Client: The target is an IDEAL domain-containing protein from Bacillales.

Target sequence: MRLKFEIENDVSVLLDKRYGYDFYLDSFLEVLVHNIDSEFSLFSTTMHSTIIITFTELLIELYKTGHTQTFDPFGNANIYTLERISNDLKITNLSAFGDQVEYVHILNFTDFTNAYSKEMERYLKAMMAVEANIAEHPDYVLLFERLNMLKDLRREKE

Starting binder: SEAAIRLAHRIYLDAQAGKLTVEITDEYIEQVTALFDESEGKDAKLTKHLGILLANVYKLRQEAAPAES

In silico complex, binder last:
Amino acid sequence: MRLKFEIENDVSVLLDKRYGYDFYLDSFLEVLVHNIDSEFSLFSTTMHSTIIITFTELLIELYKTGHTQTFDPFGNANIYTLERISNDLKITNLSAFGDQVEYVHILNFTDFTNAYSKEMERYLKAMMAVEANIAEHPDYVLLFERLNMLKDLRREKE
Amino acid sequence: SEAAIRLAHRIYLDAQAGKLTVEITDEYIEQVTALFDESEGKDAKLTKHLGILLANVYKLRQEAAPAES
Repeated sequence: MRLKFEIENDVSVLLDKRYGYDFYLDSFLEVLVHNIDSEFSLFSTTMHSTIIITFTELLIELYKTGHTQTFDPFGNANIYTLERISNDLKITNLSAFGDQVEYVHILNFTDFTNAYSKEMERYLKAMMAVEANIAEHPDYVLLFERLNMLKDLRREKE
Repeated sequence: SEAAIRLAHRIYLDAQAGKLTVEITDEYIEQVTALFDESEGKDAKLTKHLGILLANVYKLRQEAAPAES
């Protein structure tokens, strides 16, 4: 399993002094999940750094407690439920204006959290490789802390 | 798509601050719709993202309306 953060703007826009870091950090994001036989869109959002922070916090809480989490990202009207059943992760995408389920995906929880952590780390490293001063931005600080918390939880279970 | 990003950011800040009224949210709907219409047929990816954002602003408008309970 592989996750990809498809971000509207290329990371190189961090170097554009006209716009500041938020031109990249607030751009649109789509999270794609690649399995051997399939690819699907998990969610789309705006304010991508803020929403990645939020989603990572929900994964940490799901890892620690096993309690079902609700994900309501800004820039998307849909509501997502993250349910852990043994080592299965059930993700339900509910349309905000109807009672229609857009999808239900059942994924391996360990594989998902590993793949998510790898993509989040790649995302942070790509920003640092382009613009080291991003490390001072509040969103980057939170992203880095949340990644380390998730990685530490995985080590404790190994 | 700087205009779209900055508009989404302004809506987010107002939502977090509890400042979204029906009137303010209607103004935001008009602005997001204008950007959607400009991008349609020119940038399919941006058009998709703006449509998703627009649905969220309609949801925020519904939440801003006086509750009758």

Consultant: Every structure and outcome here is a computed prediction, not a laboratory measurement.

Client: The first round changes binder His9 to Ser, His49 to Ile, Ice52 to Tyr and Asn56 to Trp. What happens?

Consultant: The set is predicted to be very damaging. Originally, His9 hydrogen-bonds to target Asp26, His49 meets target Phe28, and the other two lie against the target loop around Asn76. The variant has no reliable placement, so the cause is unclear.

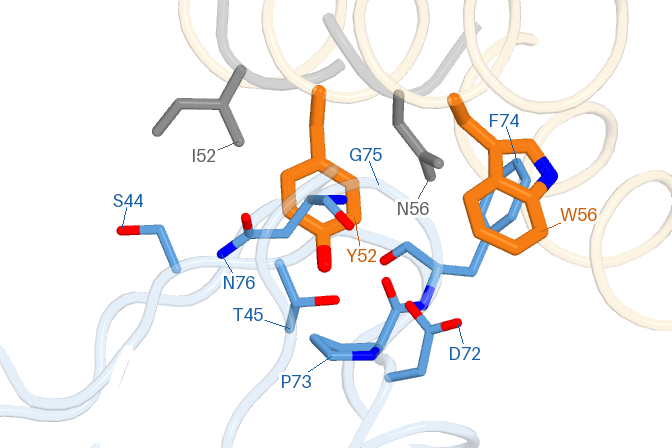
Ile52 to Tyr and Asn56 to Trp are overlaid on the earlier pose near target Gly75 and Asn76, with old side chains gray, new ones orange and target residues blue. The close-ups each come from a single predicted structure, whose polar contacts are dashed; a bond that most other predictions lack is treated as absent in the text.

Client: What about Glu2 to Asp with His49 to Ile?

Consultant: The modelled interface deteriorates sharply. Glu2 rests against target Tyr19 and Phe23, which a shorter side chain might struggle to reach, but losing the His49 ring could matter too.

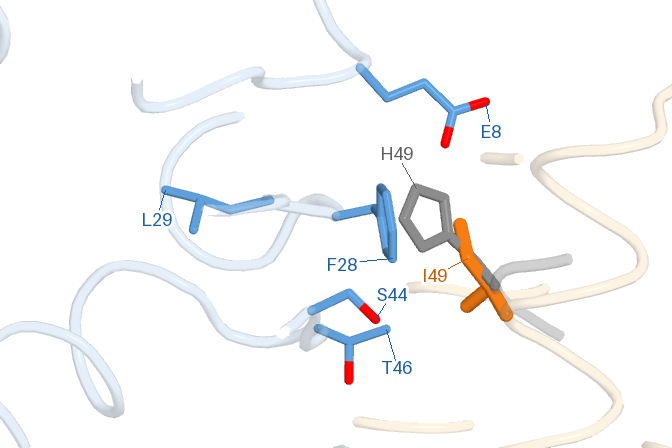
His49 to Ile is shown beside target Phe28 and Leu29.

Client: And Asn56 to Gln alone?

Consultant: That is predicted to be advantageous and is carried forward. The longer amide still touches target Gly75 and Asn76, and now hydrogen-bonds to the backbone of target Ala77. Binder Leu60 also gains contact with target Phe74. Extra reach probably suits this loop.

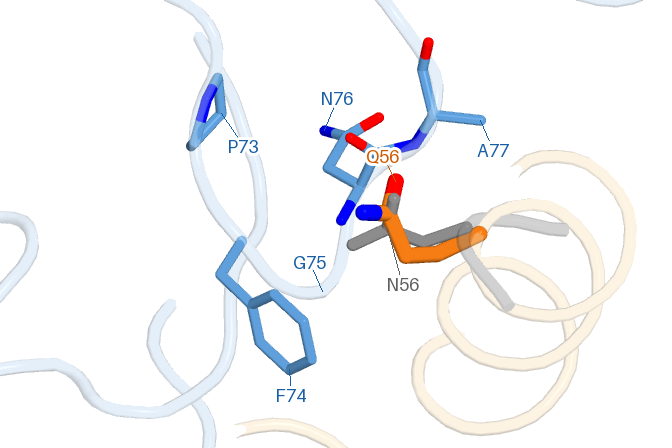
Asn56 to Gln is shown with target Gly75, Asn76 and Ala77.

Client: How about His9 to Tyr, His49 to Tyr, Tyr58 to Phe and Lys59 to Tyr?

Consultant: By the model, this is far less likely to bind than the best design so far. No dependable structure emerges, though tyrosine cannot replace the salt bridge from Lys59 to target Asp72.

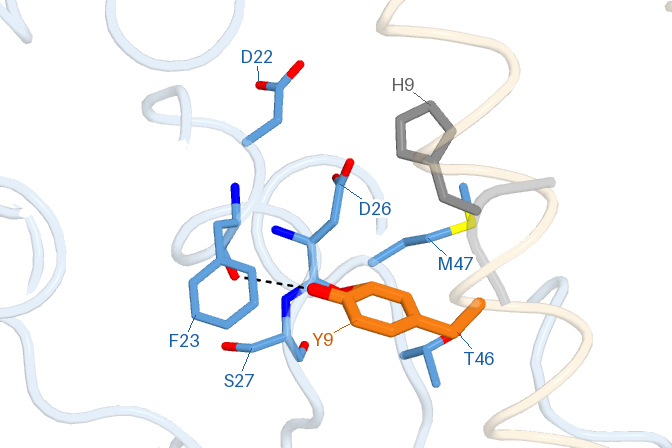
His9 to Tyr appears near target Asp26 and Met47.

Client: Ile5 to Tyr with Leu60 to Met?

Consultant: The pair is predicted to destabilize the complex. Ile5, in the first helix, nestles against target Phe23, Asp26 and Ser27. Tyrosine may be too bulky there, or methionine may suit target Phe74 less well; the new arrangement is uncertain.

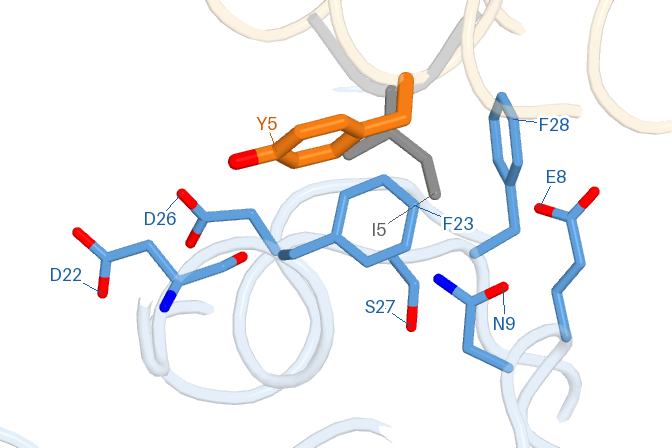
Ile5 to Tyr is drawn with target Phe23, Asp26 and Ser27.

Client: What do Glu2 to Leu and Lys45 to Gly do?

Consultant: They are predicted to weaken binding greatly. Glycine gives up the salt bridge to target Glu6 and may loosen the binder's third helix, although its effect cannot be separated from leucine's.

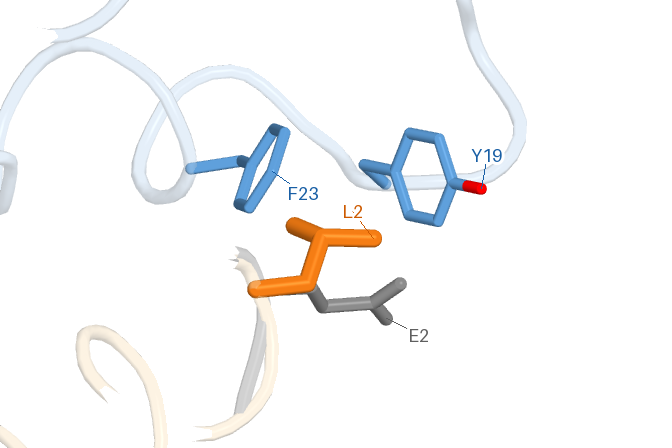
Glu2 to Leu is overlaid on the earlier pose near target Tyr19 and Phe23.

Client: And His49 to Leu with Ile52 to Gln?

Consultant: The modelled interface deteriorates. Leu49 still meets target Phe28, while Gln52 trades contact with target Asn76 for a hydrogen bond to target Ser44. Binder Gln56 loses its backbone hydrogen bond and touches target Phe74, which binder Leu60 leaves. A new hydrogen bond evidently guarantees no net gain.

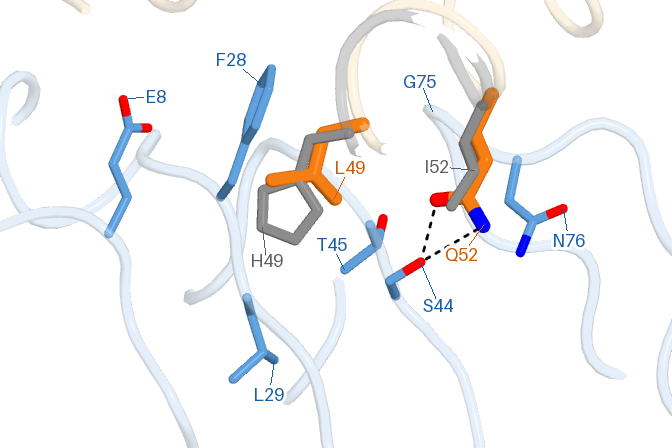
Ile52 to Gln and His49 to Leu appear with target Phe28, Ser44 and Asn76.

Client: What about Ile11 to Met, Ala15 to Gly, Leu53 to Glu and Lys59 to Gly?

Consultant: These are predicted to be severely damaging, leaving no trustworthy binding geometry. Possible causes include the lost salt bridge to target Asp72, a new charge near target Gly75 and helix-weakening glycines.

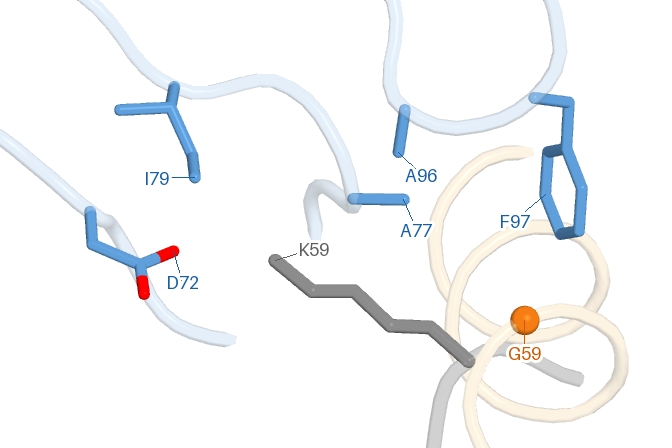
Lys59 to Gly is overlaid on the earlier pose near target Asp72 and Ala77.

Client: Glu2 to Phe, Ile5 to Gln, Ala8 to Tyr and Lys45 to Arg?

Consultant: Binding becomes much less likely, by the model. Little Ala8 sits against target Thr46, where a ring may not fit, but there is no reliable structure to confirm that.

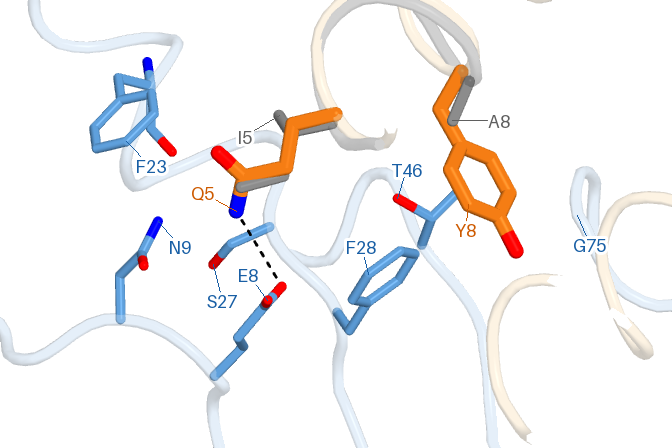
Ile5 to Gln and Ala8 to Tyr are shown near target Phe23, Phe28 and Thr46.

Client: How does Ile5 to Val with Leu53 to Phe fare?

Consultant: The modelled interface improves, and both edits are kept. Valine preserves isoleucine's contacts. Leu53 only grazes target Gly75, whereas phenylalanine lies against target Thr46, Phe74 and Gly75, plausibly filling spare room. Binder Gln56 shifts its backbone hydrogen bond from target Ala77 to Phe74. Neither edit is tested alone.

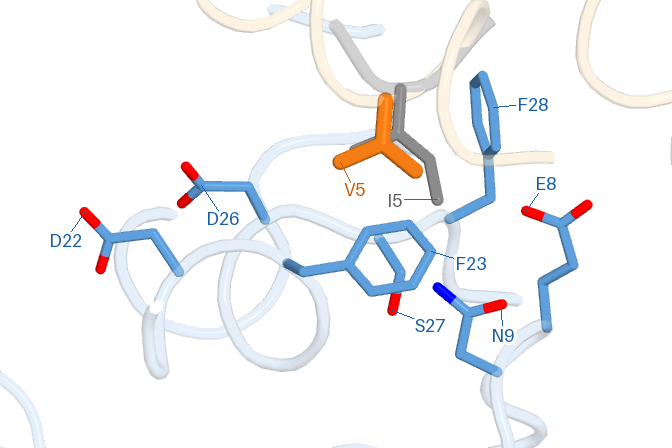
Ile5 to Val is drawn beside target Phe23, Asp26 and Ser27.

Client: What of Ala8 to Leu, Gln56 to Glu, Lys59 to Met and Leu60 to Lys?

Consultant: They are predicted to destabilize the complex greatly. The new contacts are uncertain, but the set removes the salt bridge to target Asp72 and puts charges at positions facing target Phe74, probably a poor match for its ring.

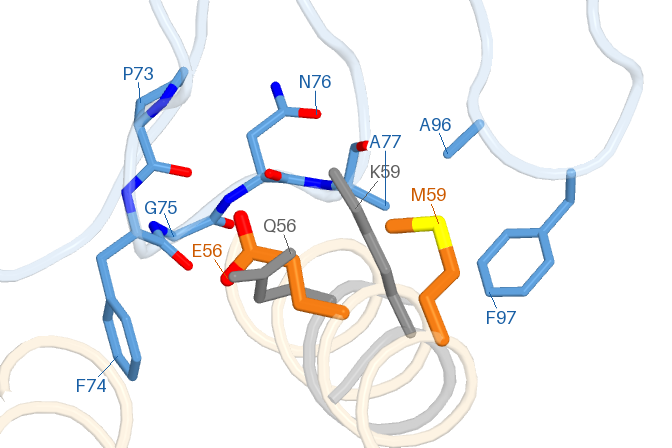
Gln56 to Glu and Lys59 to Met are overlaid on the earlier pose near target Phe74 and Ala77.

Client: And Glu2 to Asp, Ala8 to Gly, Phe53 to Leu and Lys59 to Leu?

Consultant: This variant is predicted to bind far more weakly. Each edit shortens a contacting residue, so lost packing and the missing lysine charge may both contribute.

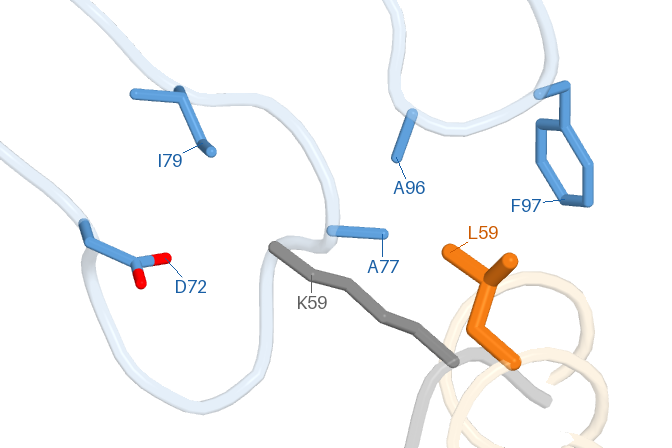
Lys59 to Leu appears with target Asp72, Ala96 and Phe97.

Client: His9 to Met with Phe53 to Leu?

Consultant: The modelled interface deteriorates badly. Methionine cannot reproduce histidine's hydrogen bond to target Asp26, and leucine probably covers less of target Thr46 and Phe74. Either could be responsible.

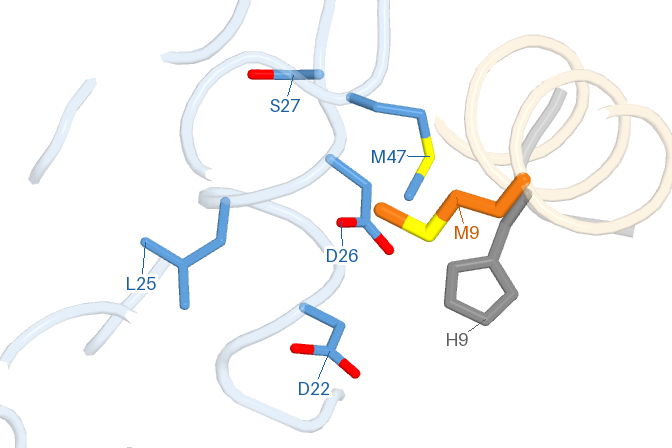
His9 to Met is overlaid on the earlier pose near target Asp26 and Met47.

Client: What does Ala55 to Glu do by itself?

Consultant: It is predicted to be highly damaging. Ala55 only brushes target Ala77 and Phe97, and the variant cannot be placed reliably. Perhaps a larger, charged group has too little room or water beside those nonpolar residues.

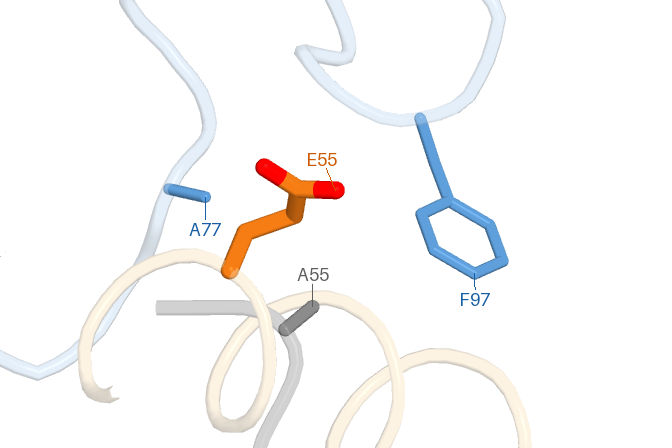
Ala55 to Glu is shown with target Ala77 and Phe97.

Client: How about His9 to Met, Tyr12 to Met, Phe53 to Ser and Ala55 to Met?

Consultant: The model makes this far less likely to bind. Tyr12 and Phe53 both touch target Phe74, so removing their rings may strip away useful packing, though the other edits could contribute.

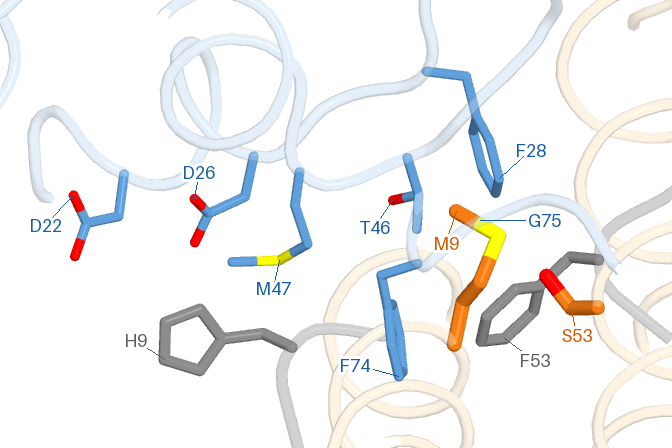
His9 to Met and Phe53 to Ser are overlaid on the earlier pose near target Asp26, Thr46 and Phe74.

Client: And Arg6 to Phe with His9 to Arg?

Consultant: Together they are predicted to stabilize the complex, and they join the best design so far. Arg6 hardly reaches target Tyr19, while phenylalanine settles against target Tyr19 and Phe23. Arg9 keeps the contact with target Met47 and replaces histidine's hydrogen bond with salt bridges to target Asp22 and Asp26. The pair seems to match this target helix's aromatic and acidic surface.

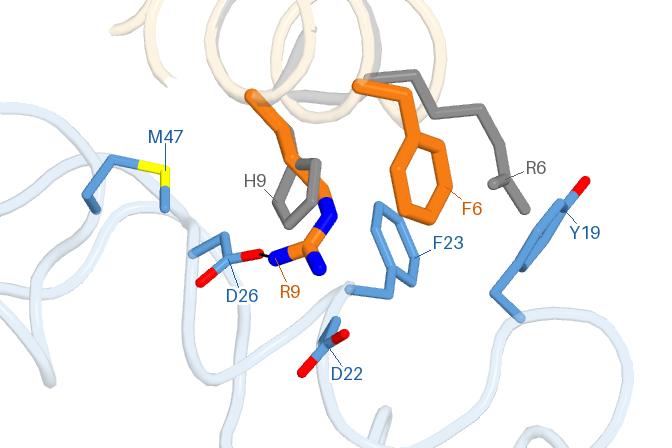
His9 to Arg and Arg6 to Phe appear with target Tyr19, Asp22, Phe23 and Asp26.

Client: What about Thr25 to Ala, Asp37 to Asn, Lys45 to Arg and Pro66 to Glu?

Consultant: This design is predicted to bind more tightly, so all four carry forward. Arg45 keeps the salt bridge to target Glu6, and the others make no lasting target contact before or after. The contacts do not explain the gain.

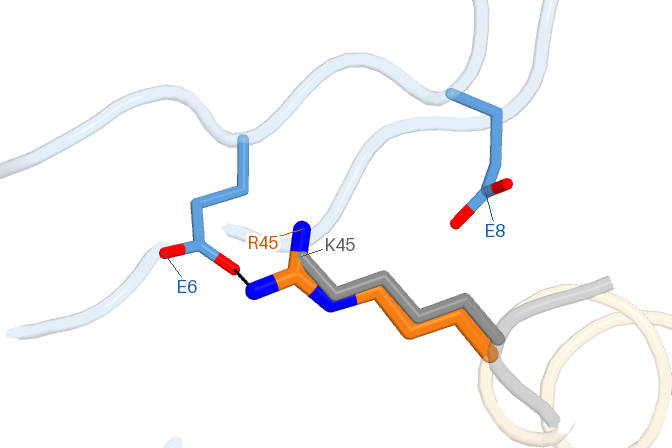
Lys45 to Arg is drawn near target Glu6 and Glu8.

Client: Glu2 to Met, Phe6 to Val, Leu46 to Asn and His49 to Lys?

Consultant: The modelled interface deteriorates greatly. Met2 loses the hydrogen bond to target Tyr19, Val6 loses the aromatic contacts, and Asn46 leaves target Phe28, although Lys49 still touches it. Binder Phe53 also parts from target Phe74 and Gly75. These losses apparently outweigh the contacts gained elsewhere.

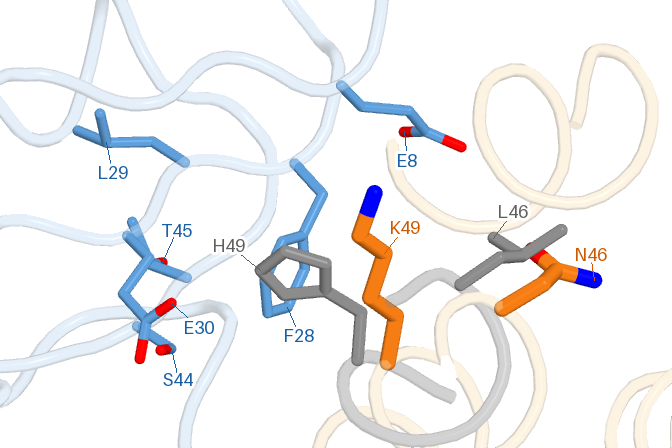
His49 to Lys and Leu46 to Asn are shown near target Glu8, Phe28 and Leu29.

Client: And Ala15 to Lys?

Consultant: It is predicted to be tolerated, with essentially no change, and is not kept. Lysine lies against target Phe74, which alanine only skims, but the added contact brings no evident benefit.

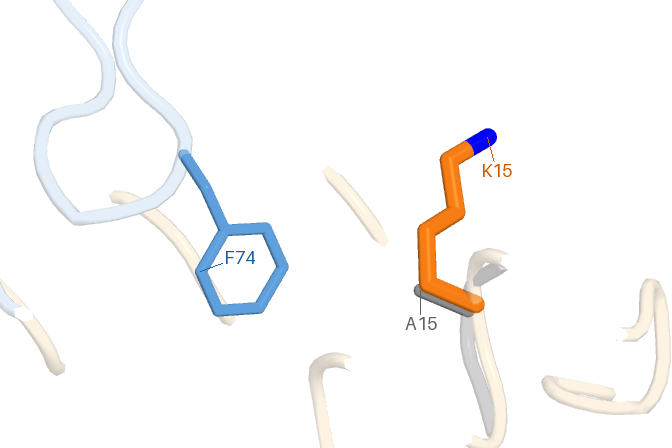
Ala15 to Lys appears beside target Phe74.

Client: Which design is best overall?

Consultant: It combines Ile5 to Val, Arg6 to Phe, His9 to Arg, Thr25 to Ala, Asp37 to Asn, Lys45 to Arg, Leu53 to Phe, Asn56 to Gln and Pro66 to Glu. Its interface is confidently modelled and greatly improved over the start.

Final binder: SEAAVFLARRIYLDAQAGKLTVEIADEYIEQVTALFNESEGKDARLTKHLGIFLAQVYKLRQEAAEAES

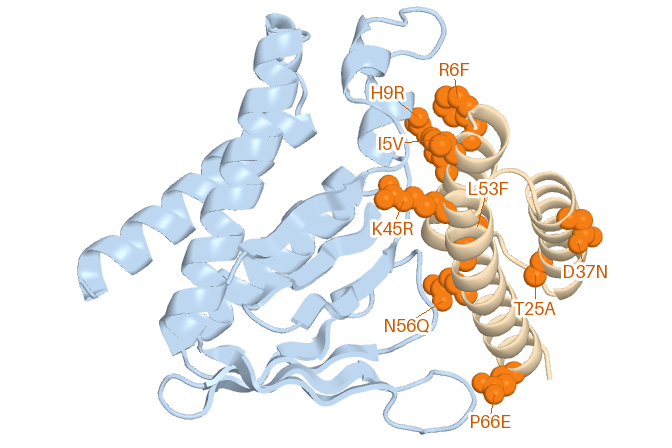
The whole final complex shows the target in pale blue, the binder in pale orange and the changed side chains as orange spheres.

Client: So what does this target want from a binder?

Consultant: On the binder's first helix, the predictions favor Glu2, a compact hydrophobic residue at 5 and an aromatic at 6 against the target's Tyr19 and Phe23 patch. They also favor Arg9 facing target Asp22 and Asp26, with Ile11 and Tyr12 covering target Phe74.

On the third helix, they favor Leu46 and His49 against target Phe28, and a ring at 53, a long neutral amide at 56 and Leu60 along the target's Phe74 loop. Positive side chains at 45, 48 and 59 pair with target Glu6, Glu30 and Asp72, respectively.

The clearest thing to avoid is glutamate at binder position 55. The predictions also lean against removing salt bridges, shrinking the contacting rings or replacing binder Ala8 or His49, though those warnings rest on grouped edits and are less certain for any single position.